Tuning a nanobody against ribosomal protein L29

The target is 50S ribosomal protein L29 from Aquificaceae, or possibly one domain of it: MIDKSELGEEVLREIAGVGGSYGVKIELCLQELERLRRAIAYLRSRILRSRKFPAFSIRLCVRLRKRFYQVRERAREQRRYLIIYREALGLVKHTEVFEIYNIESYDPV

The starting binder is a 115-residue nanobody: QLQLVESGGGLVQAGGSMRLSCAASRNVDRPFIGWHRQAPGKQRELVAKIVDSSTNYADSVKGRFTISRDNTKNTVYLQMNSLKVEDTAVYYCAAVLSDDENPYWGQGTQVTVSS

Structure prediction before any mutation:
């Protein structure tokens, strides 16, 4: 528990800013996941419609899927850090964190 | 390293049915899979493909051929119905895996349709 009389307003702002930093990192990851999802969906559609087995487009799609999973795991890592930070401040319920940062809803199709 | 083994080919009368199998040597997640065929003196052509859960077919086989996948057996099938003499060819499966960018080809299986 943080004693407000022992911490200056400036220190409290720094603590809140650390939590905001994790949120920004999560949001940046989610934005990249959405861009990757769109690119993957586009490539899948092209591969499906092709008369041939387009090796280059398929390889790029595989690489983008790998990147998607890497970014999603990074987002989960930042969400875990946000939860640890919140618990250090005495917050024990994290329902809103999972609702706001619903990383599991992102799938590379 | 992945190995693909086709099976199920042989001789069949026109109008008949045949099921080809393509067994993968290891489990694969979200592969891009295609069946191709090559008739004597002709270029190899794609006849059916799976992209994740979506399928597409060459016009010459639509409504007659069905591509499917059994993930529990690491096997892809090509069900061929209403076979025509023109379907006579060596059939090959090809795959690109989610964890390997290199394409893999099977050795081929002969399908012969007699009138």
């Amino acid at each position: 528990m943080i004693d407000k009389s022992e911490l200056g307003e400036e220190v409290l702002r720094e603590i809140a800013g650390v939590g905001g930093s994790y949120g920004v990192k999560i949001e940046l990851c989610l934005q990249e996941l959405e861009r990757l999802r769109r690119a993957i969906a586009y490539l899948r559609s092209r591969i499906l419609r092709s008369r041939k087995f387009p090796a280059f487009s398929i390889r790029l799609c595989v690489r983008l899927r790998k990147r998607f999973y890497q970014v999603r795991e990074r987002a989960r890592e930042q969400r875990r850090y946000l939860i640890i930070y919140r618990e250090a401040l005495g917050l024990v319920k994290h329902t809103e964190v999972f609702e706001i940062y619903n990383i599991e809803s992102y799938d590379p199709v | 390293q992945l190995q693909l083994v086709e099976s199920g080919g042989g001789l069949v009368q026109a109008g008949g049915s045949m099921r080809l199998s393509c067994a993968a040597s290891r489990n694969v997640d979200r592969p891009f899979i295609g069946w191709h065929r090559q008739a004597p003196g002709k270029q190899r052509e794609l006849v059916a493909k799976i992209v994740d859960s979506s399928t597409n077919y060459a016009d010459s086989v639509k409504g007659r051929f069905t591509i499917s996948r059994d993930n529990t057996k690491n096997t892809v099938y090509l069900q061929m119905n209403s076979l025509k003499v023109e379907d006579t060819a060596v059939y090959y499966c090809a795959a690109v895996l989610s964890d390997d960018e290199n394409p893999y080809w099977g050795q081929g299986t002969q399908v012969t349709v007699s009138s």

Residues are numbered sequentially along each chain, not by an antibody scheme. All structures and binding effects here are computed predictions, and none has been measured.

The site centers on two helical stretches of the target and the loop between them. Target Ile47, Leu48, Phe53, Ile58 and Val62 offer a nonpolar surface, accompanied by the positive charges of Arg44, Arg59, Arg63 and Arg65. The nanobody meets it with all three binding loops, CDR1 to CDR3, and with framework residues His36 and Leu46. Each mutant is made from and compared with the template, meaning the best design so far.

The first substitution is Phe32Val in CDR1. The original ring lies against target Ile47, Phe53, Ile58, Cys61 and Arg65. Predicted binding is reduced, and the starting design remains the template. The mutant has no reliable modelled position on the target, so its contacts are unknown. Valine is nonpolar but probably too short to span the surface that phenylalanine covers.

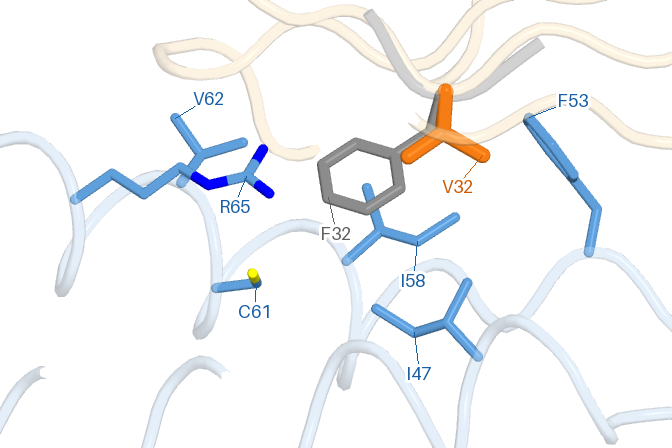
Phe32Val laid onto the template's pose, with the old side chain in gray, the new one in orange, and target residues including Ile47, Phe53 and Ile58 in blue. Here and below, any dashes link polar atoms that lie close in one sampled model; the text goes by what most predictions agree on, which may be fewer bonds.

Next door, Ile33Tyr replaces a CDR1 residue that only grazes target Phe53. This mutant is disfavored by the calculation and is set aside. No convincing complex emerges. So slight a contact hardly explains the loss, but isoleucine may help support the loop that carries binder Phe32.

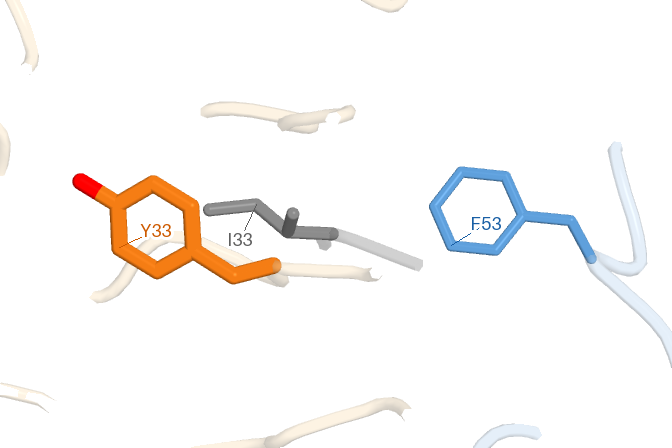
Ile33Tyr, shown with target Phe53.

Ile33Met puts a flexible, unbranched side chain at the same position, on the margin of target Phe53. The mutant is expected to be a weaker binder, so Ile33 stays. Its placement on the target is uncertain. Since methionine is also hydrophobic, the shape of the side chain may matter more than its greasiness.

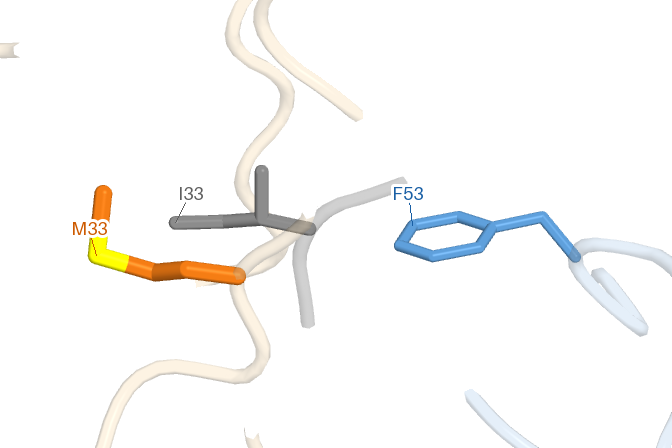
Ile33Met and target Phe53 in close-up.

In CDR2, Asp52Lys reverses the charge of a residue that forms salt bridges with target Arg44 and Arg65. The result is a predicted loss, and the template keeps its aspartate. The calculation gives no dependable arrangement of the two proteins. Lysine cannot make those salt bridges, and both arginines would probably repel it.

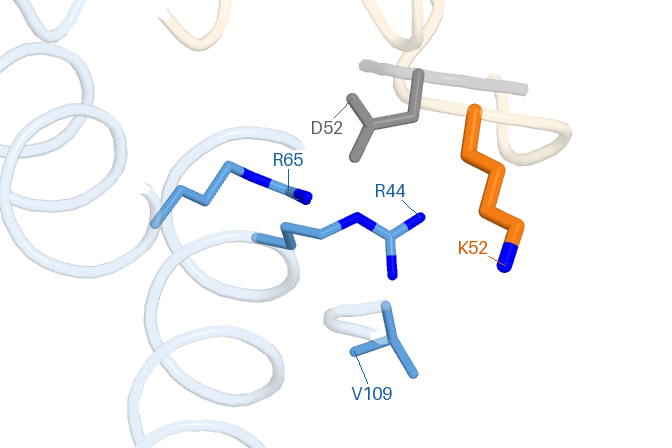
Asp52Lys with target Arg44, Arg65 and Val109.

Phe32Asp introduces a negative charge where the CDR1 ring meets target Arg65 and the nonpolar cluster around Ile47, Phe53 and Ile58. The mutant is predicted to bind more weakly and is dropped. Its binding geometry is unresolved. Burying a carboxylate among hydrophobic groups is costly, likely more so than any attraction to the arginine could repay.

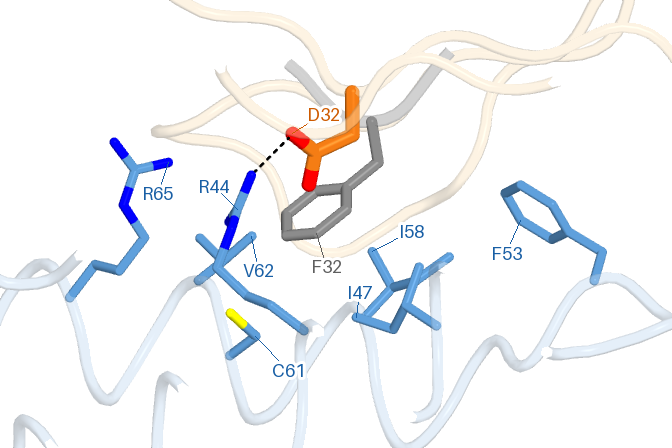
Phe32Asp among target residues including Arg44, Ile47, Phe53, Ile58 and Arg65.

Val51Trp greatly enlarges a CDR2 side chain that rests against target Arg44 and Leu48. The calculation disfavors it, leaving the template as it was. No trustworthy set of new contacts is available. A plausible reading is that valine already fills the space beside the target helix, and an indole ring would force the surfaces apart.

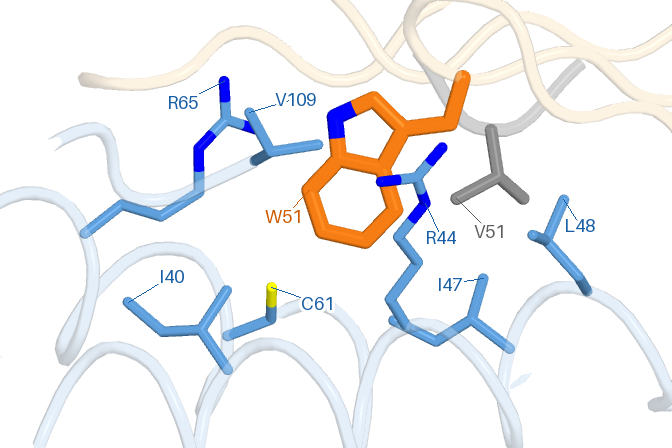
Val51Trp with target residues including Arg44, Ile47, Leu48 and Arg65.

Val51Glu instead places an acid at this contact with target Arg44 and Leu48. Predicted binding is reduced, and valine is retained. The mutant does not settle into a credible complex. Although glutamate could in principle pair with arginine, it probably gives up a close nonpolar fit, and it adds a negative charge right beside binder Asp52.

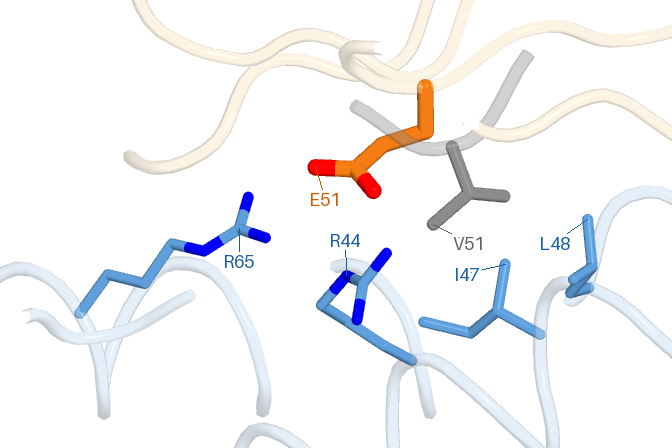
Val51Glu laid onto the template's pose, with target Arg44, Ile47, Leu48 and Arg65.

Lys49His alters a CDR2 residue that hydrogen-bonds to the backbone of target Ile47, Leu48 and Ser50 while leaning on Leu48. Predicted binding is essentially unchanged, and the template keeps its lysine. His49 still touches target Leu48, but the hydrogen bonds disappear and the nanobody shifts. Binder Leu46 gains contact with target Ile47 and Leu48. Binder Arg30 comes to rest on target Tyr69 and loses its salt bridge to Asp107, while binder Phe32 parts from target Phe53 and Cys61. The new packing may roughly offset what is lost, so an unchanged prediction can conceal a rearranged interface.

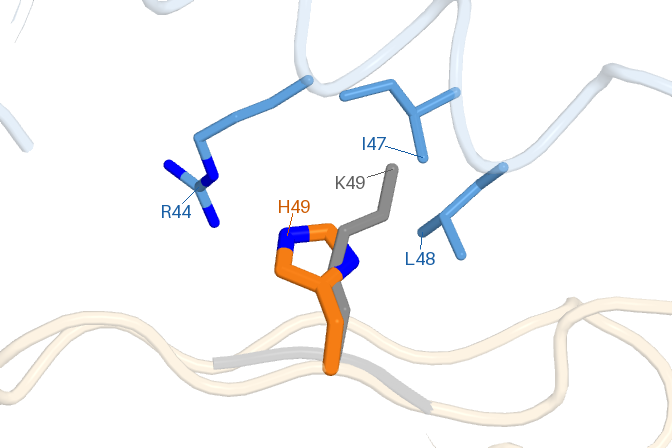
Lys49His, with the old binder laid onto the new pose beside target Arg44, Ile47 and Leu48.

In CDR3, Glu101Asp shortens an acid that lies along target Arg59 and Val62 and forms a salt bridge with Arg63. This is a predicted loss and is not carried forward. The complex cannot be modelled with confidence. Because the charge is the same, reach is the likely issue: one methylene fewer could compromise both the salt bridge and the packing.

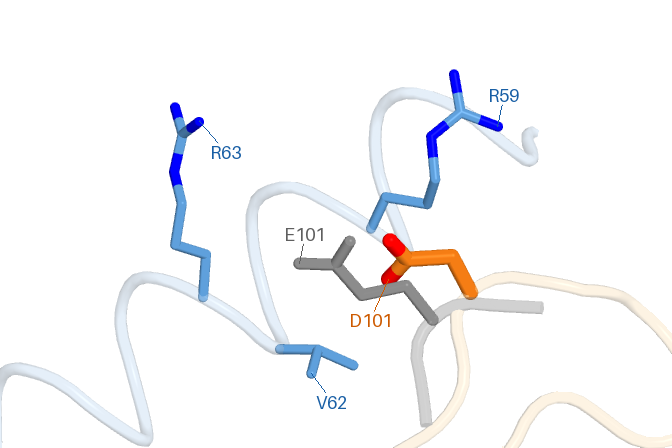
Glu101Asp with target Arg59, Val62 and Arg63.

Asn56Met exchanges a CDR2 amide for a longer, nonpolar side chain. The asparagine touches target Leu48 and hydrogen-bonds to its backbone. The mutant is expected to bind more weakly, so Asn56 remains. No clear binding mode is found. Methionine cannot replace the amide's hydrogen bond, and its extra hydrophobic surface apparently does not compensate.

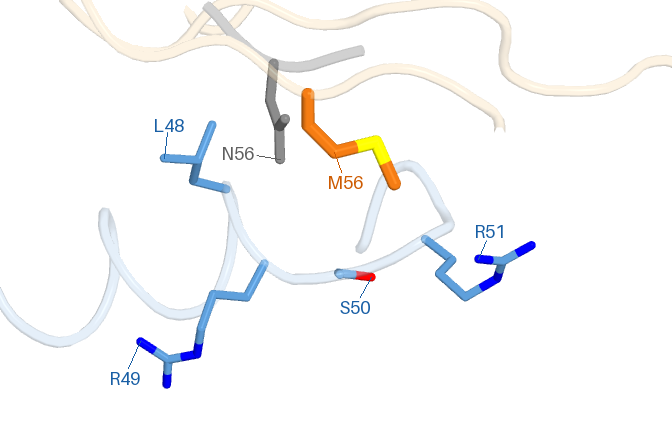
Asn56Met with target Leu48, Arg49, Ser50 and Arg51.

Ile33Leu returns to the CDR1 residue that brushes target Phe53 and simply moves a branch of its side chain. The substitution is disfavored by the calculation and is discarded. Where the mutant would sit is unclear. Leucine matches isoleucine in size, which suggests that branching close to the backbone matters for the nanobody's local structure.

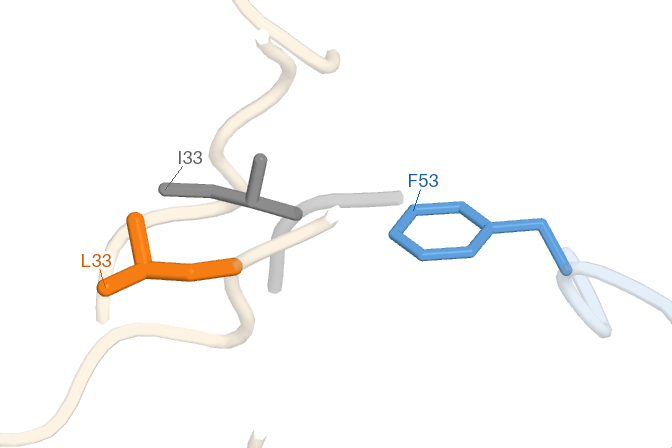
Ile33Leu, drawn with target Phe53.

Ile33Phe offers an aromatic ring in place of that same glancing contact with target Phe53. Predicted binding falls, and the template is unaltered. There is no reliable complex in which to look for ring stacking. As with tyrosine, methionine and leucine, the cause may lie within the nanobody, since the target contacts do not account for it.

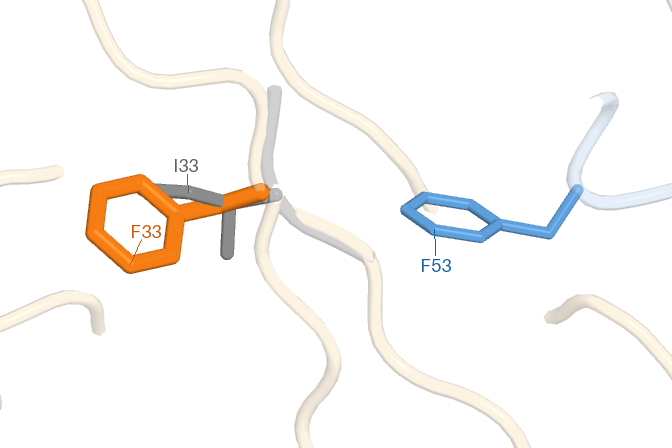
A close view of Ile33Phe and target Phe53.

Phe32His keeps a flat ring at the position that meets target Ile47, Phe53, Ile58, Cys61 and Arg65. This mutant is expected to be a weaker binder and is not adopted. Its orientation on the target is left in doubt. Histidine is smaller and much more polar than phenylalanine, probably a poor match for these mostly hydrophobic neighbors.

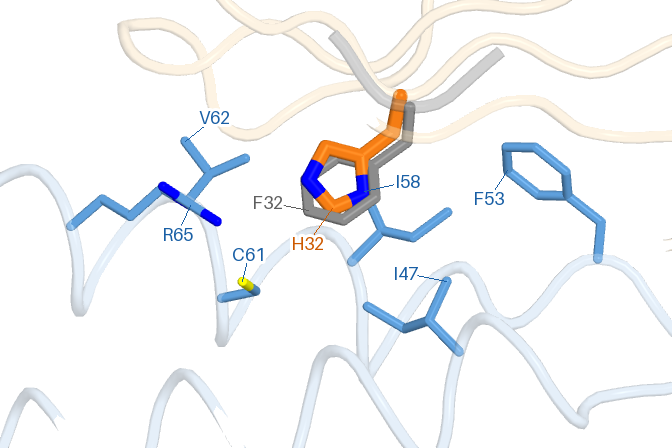
Phe32His with target Ile47, Phe53, Ile58, Cys61, Val62 and Arg65.

Phe32Gln puts a flexible, neutral amide where the ring contacts the same target patch, from Ile47 to Arg65. The calculation predicts a loss, so Phe32 stays. The new contacts cannot be assigned with any assurance. Taken with valine, aspartate and histidine, this suggests that the position needs both bulk and a nonpolar surface.

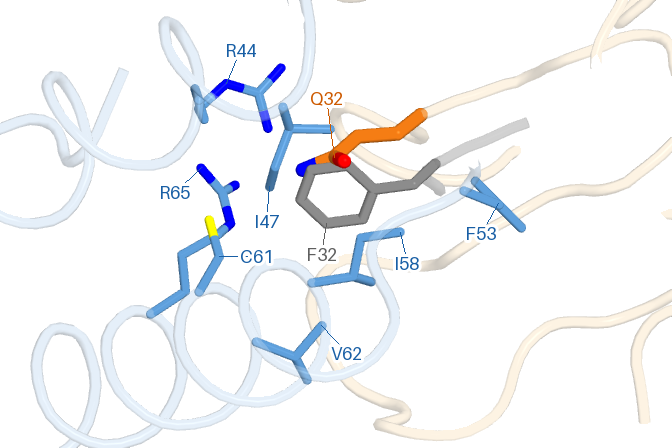
Phe32Gln among target residues including Ile47, Phe53, Ile58 and Arg65.

Val51Leu adds a single carbon to the CDR2 side chain that sits against target Arg44 and Leu48. The mutant is predicted to bind more weakly and is left behind. It yields no well-defined complex. Leucine, glutamate and tryptophan all extend farther than valine and lack its branch near the backbone, so a tight steric fit could explain all three results.

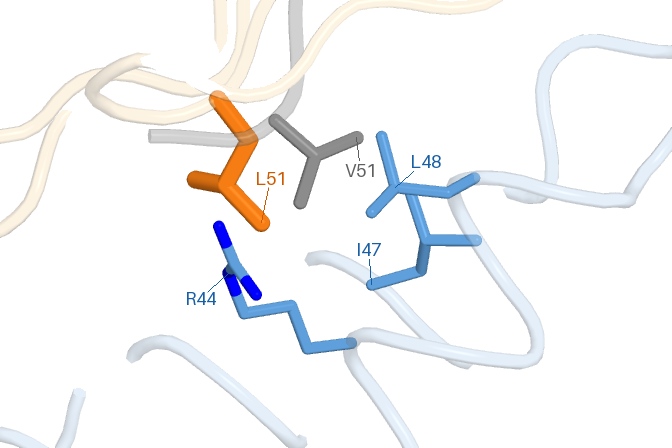
Val51Leu with target Arg44, Ile47 and Leu48.

Pro103Phe changes a CDR3 residue that has no consistent contact with the target. Predicted binding is greatly improved, and this mutant becomes the template. The new ring nestles against target Phe53, Ala55, Ile58 and Arg59. Elsewhere, binder Leu46 gains contact with target Phe53 and binder Asp52 adds packing against target Arg44, while binder Glu101 loses its packing against target Arg59. The likely reason for the gain is that Phe103 covers hydrophobic surface that proline leaves unused, extending the cluster around binder Phe32. Removing proline's backbone constraint may also contribute.

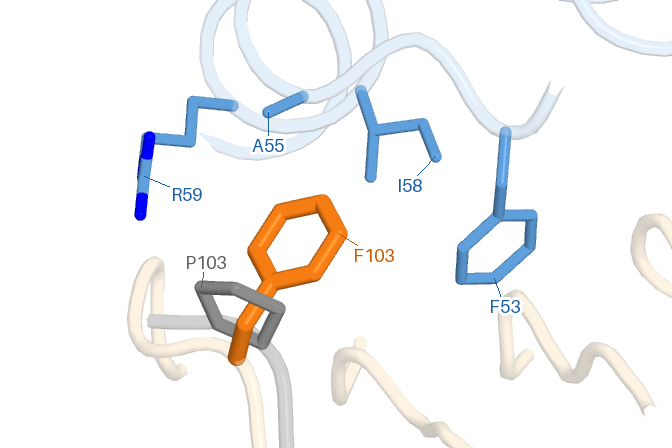
Pro103Phe with target Phe53, Ala55, Ile58 and Arg59.

Arg30Trp is made in CDR1 of the template that now carries Phe103. Here the arginine forms a salt bridge with target Asp107 and also lies near the like charge of target Arg65. The result is a large predicted gain, and the substitution is kept. Trp30 makes no persistent contact with the target, though binder Glu101 regains its packing against target Arg59. Relief of repulsion near an arginine-rich site may outweigh the lost salt bridge, or the loop may sit differently. The contacts alone do not explain so large an effect, nor show that tryptophan in particular is needed.

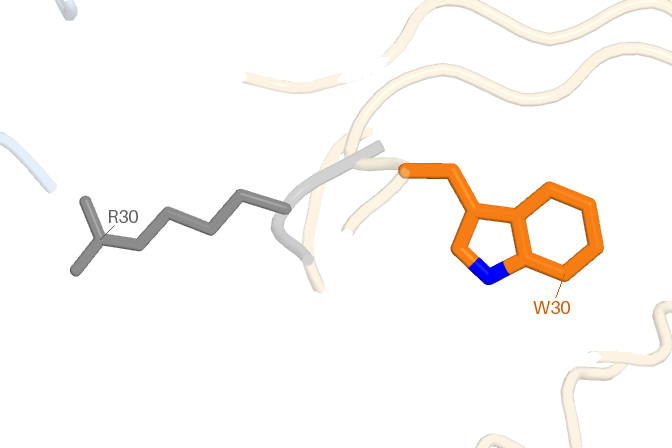
Arg30Trp, with the old binder laid onto the new pose and no target residue near enough to draw.

The best design overall is Arg30Trp + Pro103Phe, which is predicted to bind far more tightly than the starting nanobody and has a confidently modelled interface. Its sequence is: QLQLVESGGGLVQAGGSMRLSCAASRNVDWPFIGWHRQAPGKQRELVAKIVDSSTNYADSVKGRFTISRDNTKNTVYLQMNSLKVEDTAVYYCAAVLSDDENFYWGQGTQVTVSS

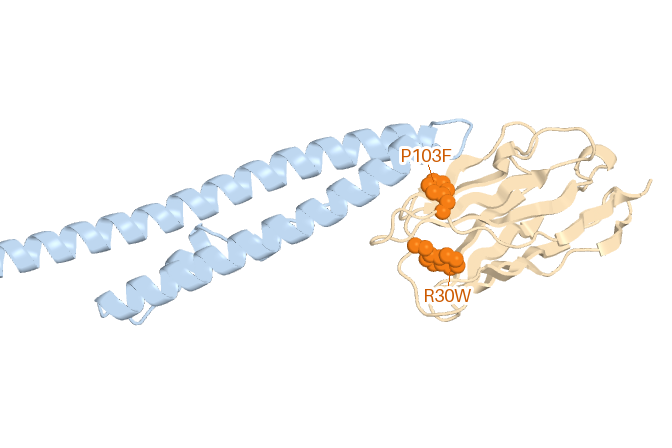
The whole final complex, with the target in pale blue, the binder in pale orange, and the side chains introduced by Arg30Trp + Pro103Phe as orange spheres.

For this target, the predictions favor broad nonpolar coverage of the patch around Phe53 and Ile58. Binder Phe32 and Phe103 supply it with aromatic rings, helped by His36, Leu46, Ala94 and Val96. Beside target Arg44 and Leu48, they favor a compact valine at binder position 51. Binder Asn56 and Lys49 hydrogen-bond to the target backbone, although histidine at 49 does about as well in a shifted pose. Binder position 33 is best left as isoleucine among the residues tried, despite how little of the target it touches.

The predictions also favor acids placed to reach the target's arginines: binder Asp52 for Arg44 and Arg65, and the full length of binder Glu101 for Arg63. At binder position 30 they prefer tryptophan to arginine, possibly because it is uncharged. They argue against smaller or polar residues at 32, longer side chains at 51, a positive charge at 52, trading the amide at 56 for methionine, and shortening the acid at 101.